Client: One glutamate on this target sits ringed by polar side chains from the nanobody's CDR3. The target is a helix-turn-helix domain-containing protein from Serratia, possibly just one domain of it.

Target sequence: MNTFRCCINQLAKERGITIKQIAQRIGVSRSTAVRMMNSDALSQSGRQMFAIAVGVTLKDINEICRMIDEMEGDFKKGDNHGH

Starting nanobody: QVQLVQSGGGLVQAGGSLRLSCAASVRSFSFMDLGWYRQAPGKQRELVADISYLGRTNYADSGKGRFTISRDNAKNTVYLQMNRLKPEDTAVYYCHAVNAFNPSSSAWGQGTQVTVSS

Co-folded model of the target and the binder:
Amino acid sequence: MNTFRCCINQLAKERGITIKQIAQRIGVSRSTAVRMMNSDALSQSGRQMFAIAVGVTLKDINEICRMIDEMEGDFKKGDNHGH
Amino acid sequence: QVQLVQSGGGLVQAGGSLRLSCAASVRSFSFMDLGWYRQAPGKQRELVADISYLGRTNYADSGKGRFTISRDNAKNTVYLQMNRLKPEDTAVYYCHAVNAFNPSSSAWGQGTQVTVSS
Repeated sequence: MNTFRCCINQLAKERGITIKQIAQRIGVSRSTAVRMMNSDALSQSGRQMFAIAVGVTLKDINEICRMIDEMEGDFKKGDNHGH
Repeated sequence: QVQLVQSGGGLVQAGGSLRLSCAASVRSFSFMDLGWYRQAPGKQRELVADISYLGRTNYADSGKGRFTISRDNAKNTVYLQMNRLKPEDTAVYYCHAVNAFNPSSSAWGQGTQVTVSS
């Protein structure tokens, strides 16, 4: 599961924003936006571009991603730290 | 584990009211989508109402106008207020919690019997 992609997908869904619109707002192609969303190594500046595109702060993104990981741990009996 | 503990069911006369409660044992309750389902004997489990983590509600036609779903994030609790109950509302009611950001992660409550006598 890619936590950042899950975060952006849900925020966009709630705001009625398509991936095409996100890409347009960031200034990249749709395929480039999808690739960035799926990256495990997207920089903080890259994450900031997506935050602006969906209408939240970078702090919001980072907090939601942290909570998504915590929730997954709660559902999986604490296996989240299995590495 | 996400644990959902239900309360508030029972026997009531037609026309009466009940309030179902479902409490969660997690810190992340405010990021969950919550729902109430019911299952009568010999029938499939069906959605009654749901409420998103942002507070958006949705109701099945069978209870629309009579049932109200609500949430209290401070108490980690979701409620179903059921008014003007009918015998056909007789069922086991289940609460359901879903990680709003990963719907494959979910949990069910233990179920509570609601019986509506005519």

How do the two fit together?

Consultant: The structures here are modelled, and every verdict on binding is a prediction drawn from them, with nothing measured. Numbering runs sequentially along each chain, with no antibody scheme.

That glutamate is the target's E72, hydrogen bonded to the binder's N99, N102 and S105, in a largely helical site. The binder's F101 rests against target C7, Q10, I64 and I68. Its CDR1 lies over M67, E70 and M71, its CDR2 reaches E14, and several of its side chains gather around F75.

Client: The substitutions are all in the binder. What does N99F, in CDR3, do in the first round?

Consultant: It ranks worse than the starting design. N99 touches target M71 and F75 and hydrogen bonds to E72. Phenylalanine cannot make that bond, but the variant has no reliable modelled pose, so the cause is uncertain.

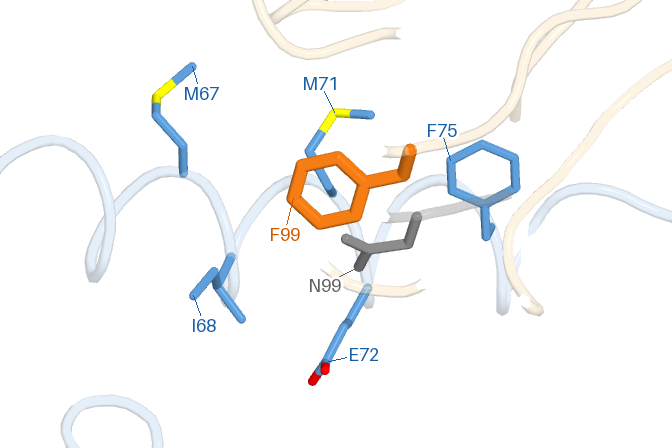
N99F with target M67, I68, M71, E72 and F75; in the close-ups, the old side chain is gray, the new one orange and the target's residues blue. Dashes in these pictures mark polar contacts in a single prediction; a bond that most other predictions lack is treated as absent in the text.

Client: And S105F, further along that loop?

Consultant: Predicted binding is weaker. Serine offers a hydroxyl to target E72 while fitting beside F75. A phenyl ring removes the hydroxyl and adds bulk, and the model cannot place this variant with confidence.

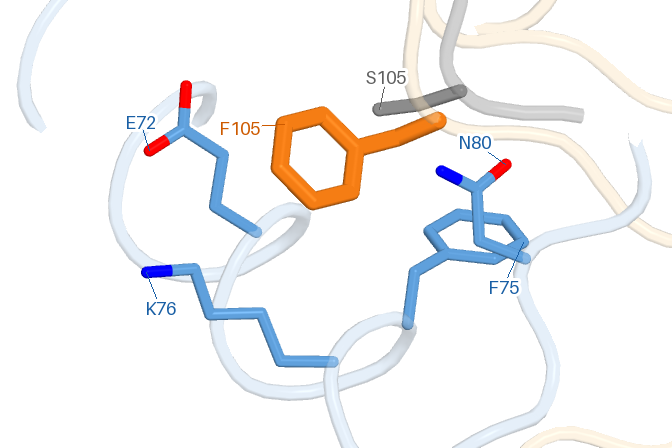
S105F with target E72, F75, K76 and N80.

Client: What about F101L, also in CDR3?

Consultant: It is less likely to bind, by the model. The ring of F101 spans target C7, Q10, I64 and I68. Leucine may be too small to cover that mostly nonpolar patch, though no dependable pose confirms this.

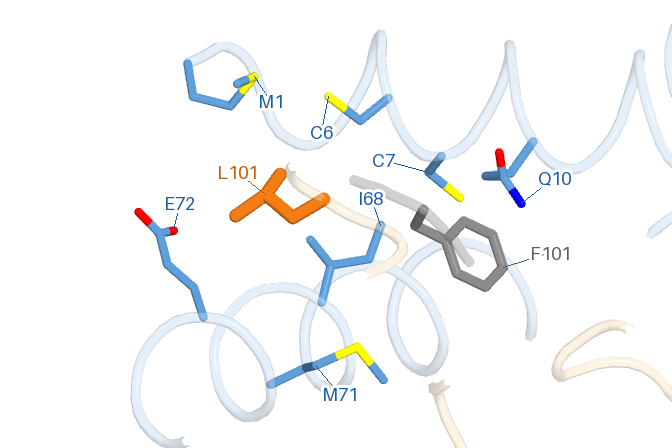
F101L with target M1, C6, C7, Q10, I68, M71 and E72.

Client: How does S105L fare?

Consultant: Predicted binding is reduced, and the pose is again uncertain. Leucine could in principle suit target F75, but like phenylalanine it has nothing to replace serine's hydrogen bond to E72.

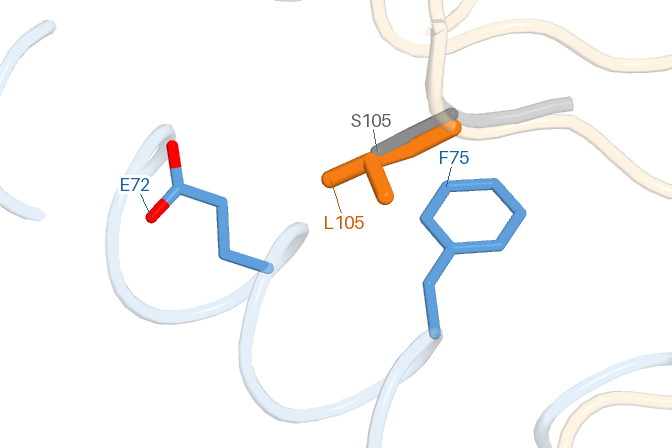
S105L with target E72 and F75.

Client: What comes of F31M, in CDR1?

Consultant: It ranks better and becomes the current lead. F31 lies against target M67 and M71, and methionine keeps both while reaching I64. Its flexible chain may follow this nonpolar surface more easily than a rigid ring. The binder's R27 also gains a salt bridge to D74 and hydrogen bonds involving the backbone at E70 and D74, while its Q1 leaves K77, so the benefit may be partly indirect.

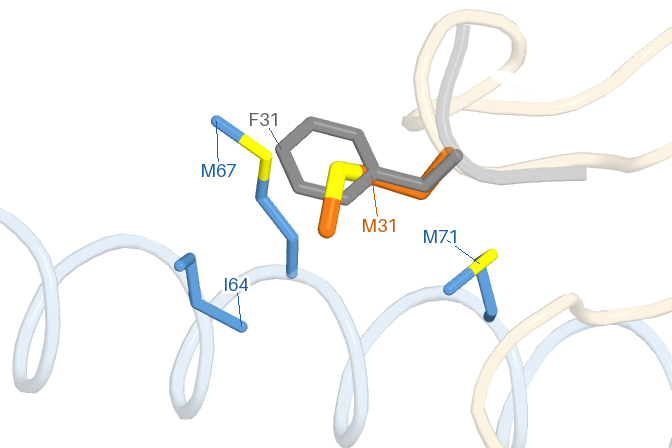
F31M with target I64, M67 and M71.

Client: What does Y53S do in CDR2?

Consultant: Predicted binding is far weaker. In the current lead, Y53 leans on target E14 and hydrogen bonds to it. Serine also has a hydroxyl but probably lacks the reach, although the pose is too uncertain to show that.

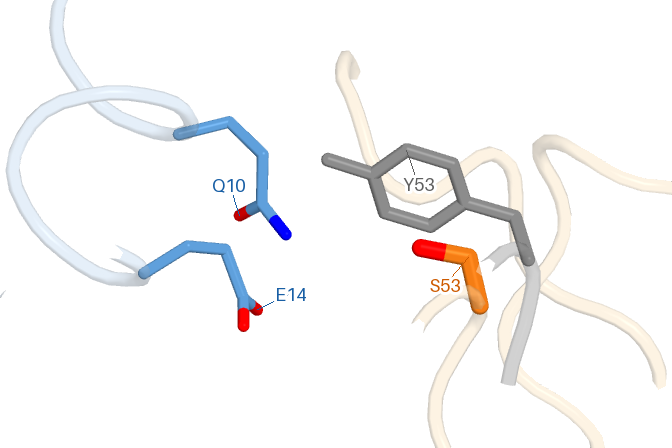
Y53S with target Q10 and E14.

Client: And S28H, in CDR1?

Consultant: Predicted binding is greatly improved, so S28H joins F31M in the current lead. Serine and histidine both touch target M67 and M71 and hydrogen bond to E70. The ring may fill the space more fully while keeping the polar link, but the unchanged partners do not explain so large a gain.

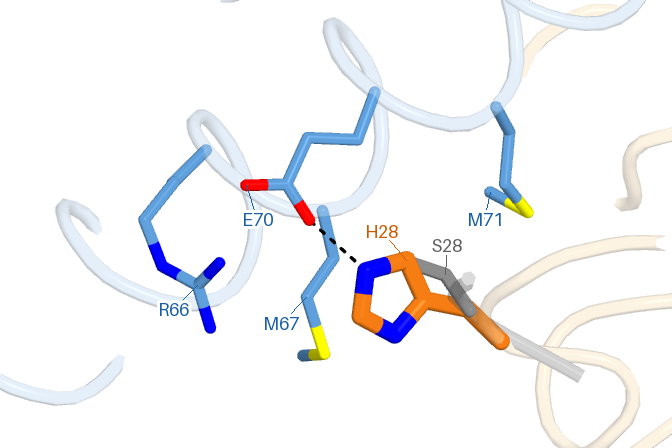
S28H with target R66, M67, E70 and M71.

Client: How does N99F behave on this background?

Consultant: It ranks far worse. Phenylalanine keeps target M71 and adds I68, but gives up the hydrogen bond to E72. Elsewhere, the binder's Q1 and R27 lose backbone hydrogen bonds at D74 and E70, although R27 gains a salt bridge to E70 and V26 meets M71. The ring seems to shift the wider interface.

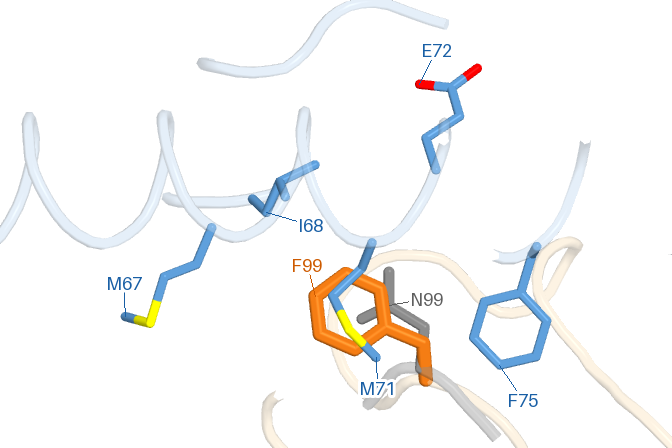
N99F with target M67, I68, M71, E72 and F75.

Client: What about Y53R?

Consultant: By the model, it is more likely to bind, and the current lead now carries it with F31M and S28H. Tyrosine touches target Q10 and E14 and hydrogen bonds to E14. Arginine replaces this with a salt bridge to E14, and the binder's R27 gains one to E70. A long, positive side chain plausibly suits the glutamate better.

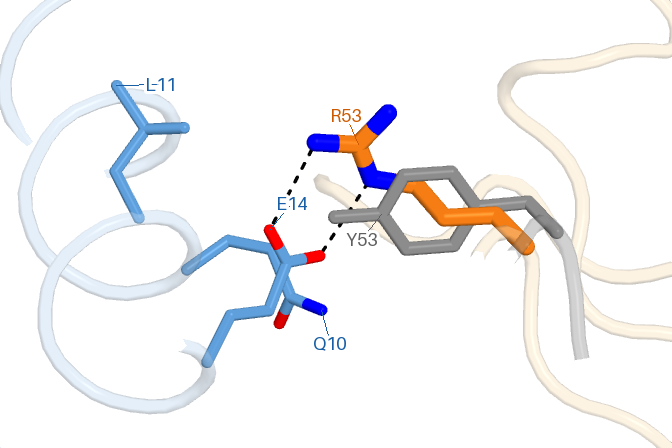
Y53R with target Q10, L11 and E14.

Client: What happens with A97D, at the base of CDR3?

Consultant: It is far less likely to bind, by the model, and has no trustworthy pose. A97 only grazes target F75, so contacts explain little. A charge in this tucked-in position might disturb the loop's footing.

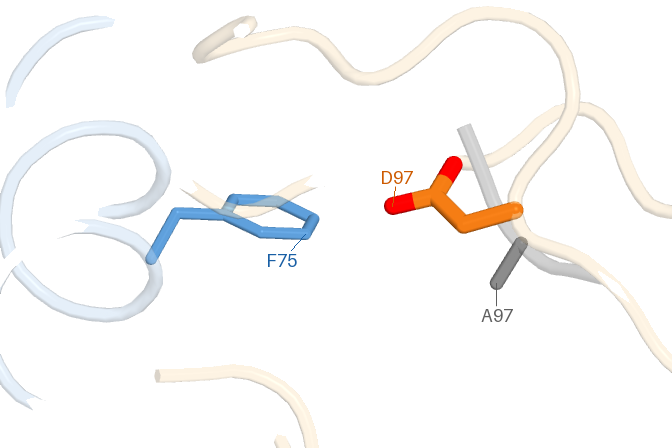
A97D laid onto the earlier design's pose, with target F75.

Client: And S105M?

Consultant: That ranks worse. Methionine lies against target M71, E72 and F75, and the binder's V26, M31 and A100 pick up contacts too. But the serine's hydrogen bond to E72 disappears, as do those from N99 and N102 and the salt bridge from R27 to E70. Extra packing apparently does not repay those polar losses.

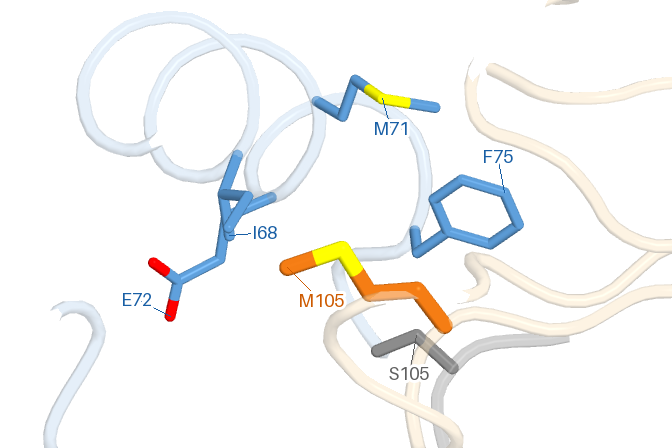
S105M with target I68, M71, E72 and F75.

Client: What does R53E do?

Consultant: Predicted binding drops to a far weaker level. The salt bridge to target E14 gives way to neighbouring negative charges. The new glutamate does hydrogen bond to Q10, but the binder's F101 loses touch with L11. Repulsion is the likely cause, which fits arginine's advantage here.

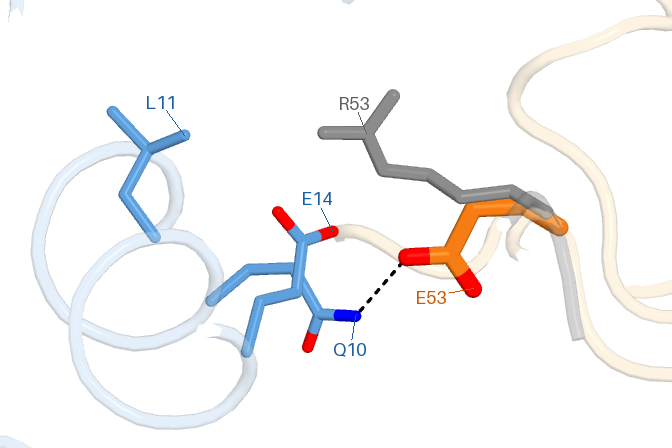
R53E with target Q10, L11 and E14.

Client: How about H28R?

Consultant: Predicted binding is reduced. Arginine keeps target M67 and M71 and trades histidine's hydrogen bond to E70 for a salt bridge, while the binder's R27 loses its bond to the E70 backbone. With histidine ahead of both serine and arginine, shape may matter more here than charge.

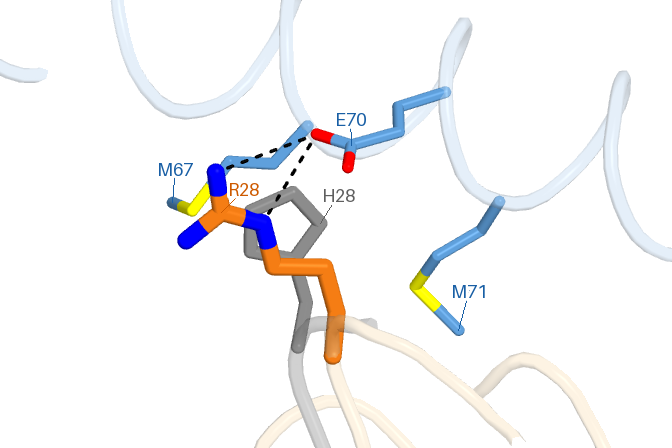
H28R with target M67, E70 and M71.

Client: What comes of S106R, in CDR3?

Consultant: Predicted binding is essentially unchanged, and the current lead keeps its serine. Either side chain merely brushes target F75, so the added charge appears to find no partner.

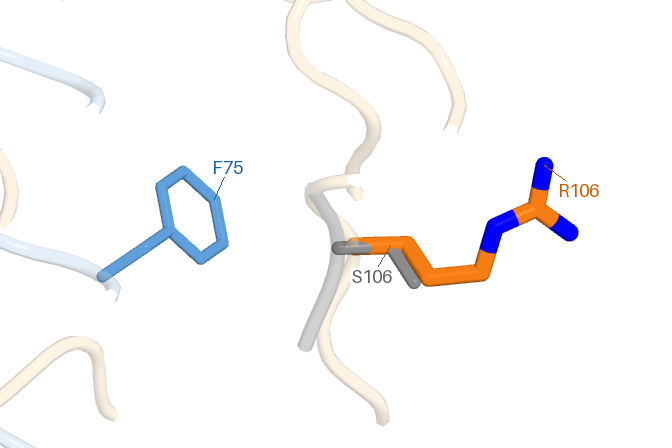
S106R with target F75.

Client: And S105A?

Consultant: It ranks worse. Alanine stays against target F75 but loses the hydrogen bond to E72, while the binder's W108 gains a contact with G82. Since alanine adds no bulk, this points to the missing hydroxyl as the fault shared by all the replacements for S105.

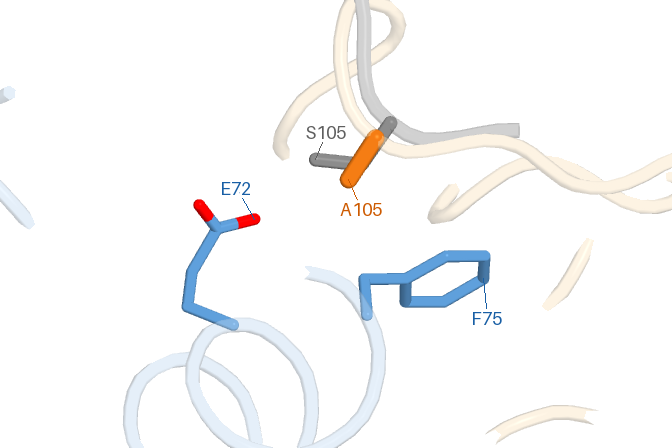
S105A with target E72 and F75.

Client: What about A97P?

Consultant: Predicted binding is greatly reduced, with no reliable placement on the target. Alanine's faint contact with target F75 hardly accounts for that. Proline restricts the backbone and removes its amide hydrogen, so, like aspartate, it may unsettle the base of CDR3.

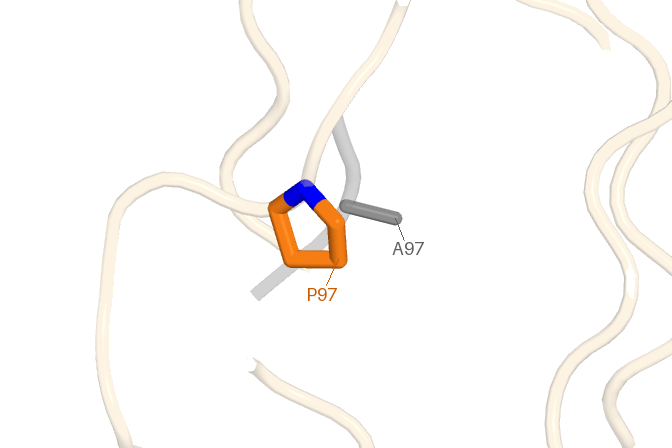
A97P laid onto the earlier design's pose, with no target residue close enough to be drawn.

Client: How does N99F fare with R53 present?

Consultant: This time it ranks about the same, and the current lead stands. The ring touches target I68, M71, E72 and F75, perhaps offsetting the lost hydrogen bond to E72. The binder also loses contacts from V2 to D74, R27 to the E70 backbone and M31 to M71. The same substitution can evidently cost different amounts on different backgrounds.

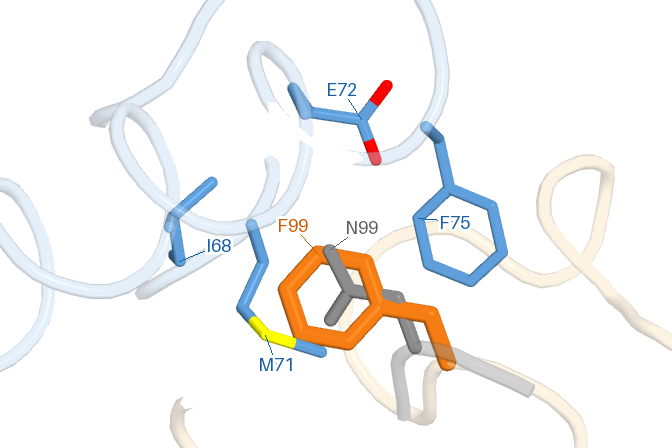
N99F with target I68, M71, E72 and F75.

Client: And N99Y?

Consultant: The model makes it far less likely to bind. Tyrosine lies against target I68, M71 and F75 and hydrogen bonds to the I68 backbone instead of E72. The binder's S105 also loses E72, and F101 loses L11. Since phenylalanine is tolerated on this background, placing the extra hydroxyl may be what displaces these neighbours.

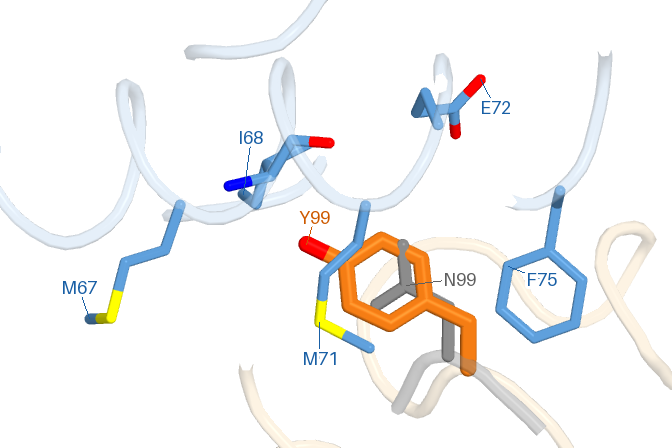
N99Y with target M67, I68, M71, E72 and F75.

Client: Which design is best overall?

Consultant: The one carrying S28H, F31M and Y53R. It ranks far better than the start, and its predicted interface is confident.

Final nanobody: QVQLVQSGGGLVQAGGSLRLSCAASVRHFSMMDLGWYRQAPGKQRELVADISRLGRTNYADSGKGRFTISRDNAKNTVYLQMNRLKPEDTAVYYCHAVNAFNPSSSAWGQGTQVTVSS

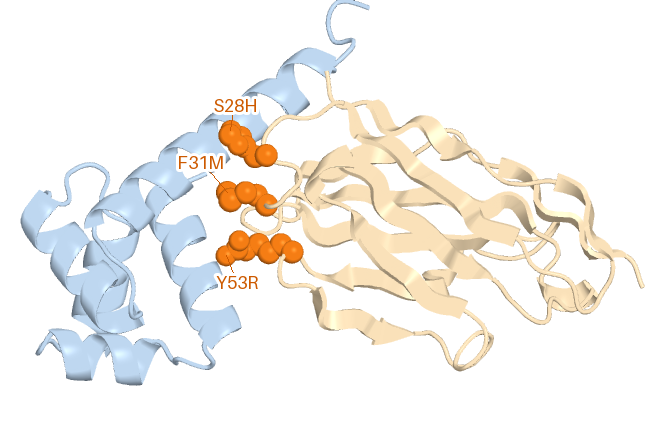
The whole final complex, with the target pale blue, the binder pale orange and the side chains that differ from the start as orange spheres.

Client: So what does this target want from a binder?

Consultant: The predictions favor compact polar side chains around target E72, supplied by the binder's N99, N102 and S105, with F101 covering target C7, Q10, L11, I64 and I68. Over target M67 and M71, they favor a flexible methionine at binder position 31 and a histidine at 28 that also bonds to E70. Facing target E14, they favor arginine at 53. The binder's R27 pairs with E70 and D74, and its V2 and M32 help cover F75, though no substitution tests these or N102.

They argue against nonpolar replacements at binder position 105, leucine at 101, serine or glutamate at 53, arginine at 28, and aspartate or proline at 97. An aromatic ring at 99 at best breaks even, and arginine at 106 adds nothing. Extra packing is a poor trade, in these predictions, when it breaks up the hydrogen bonding around target E72.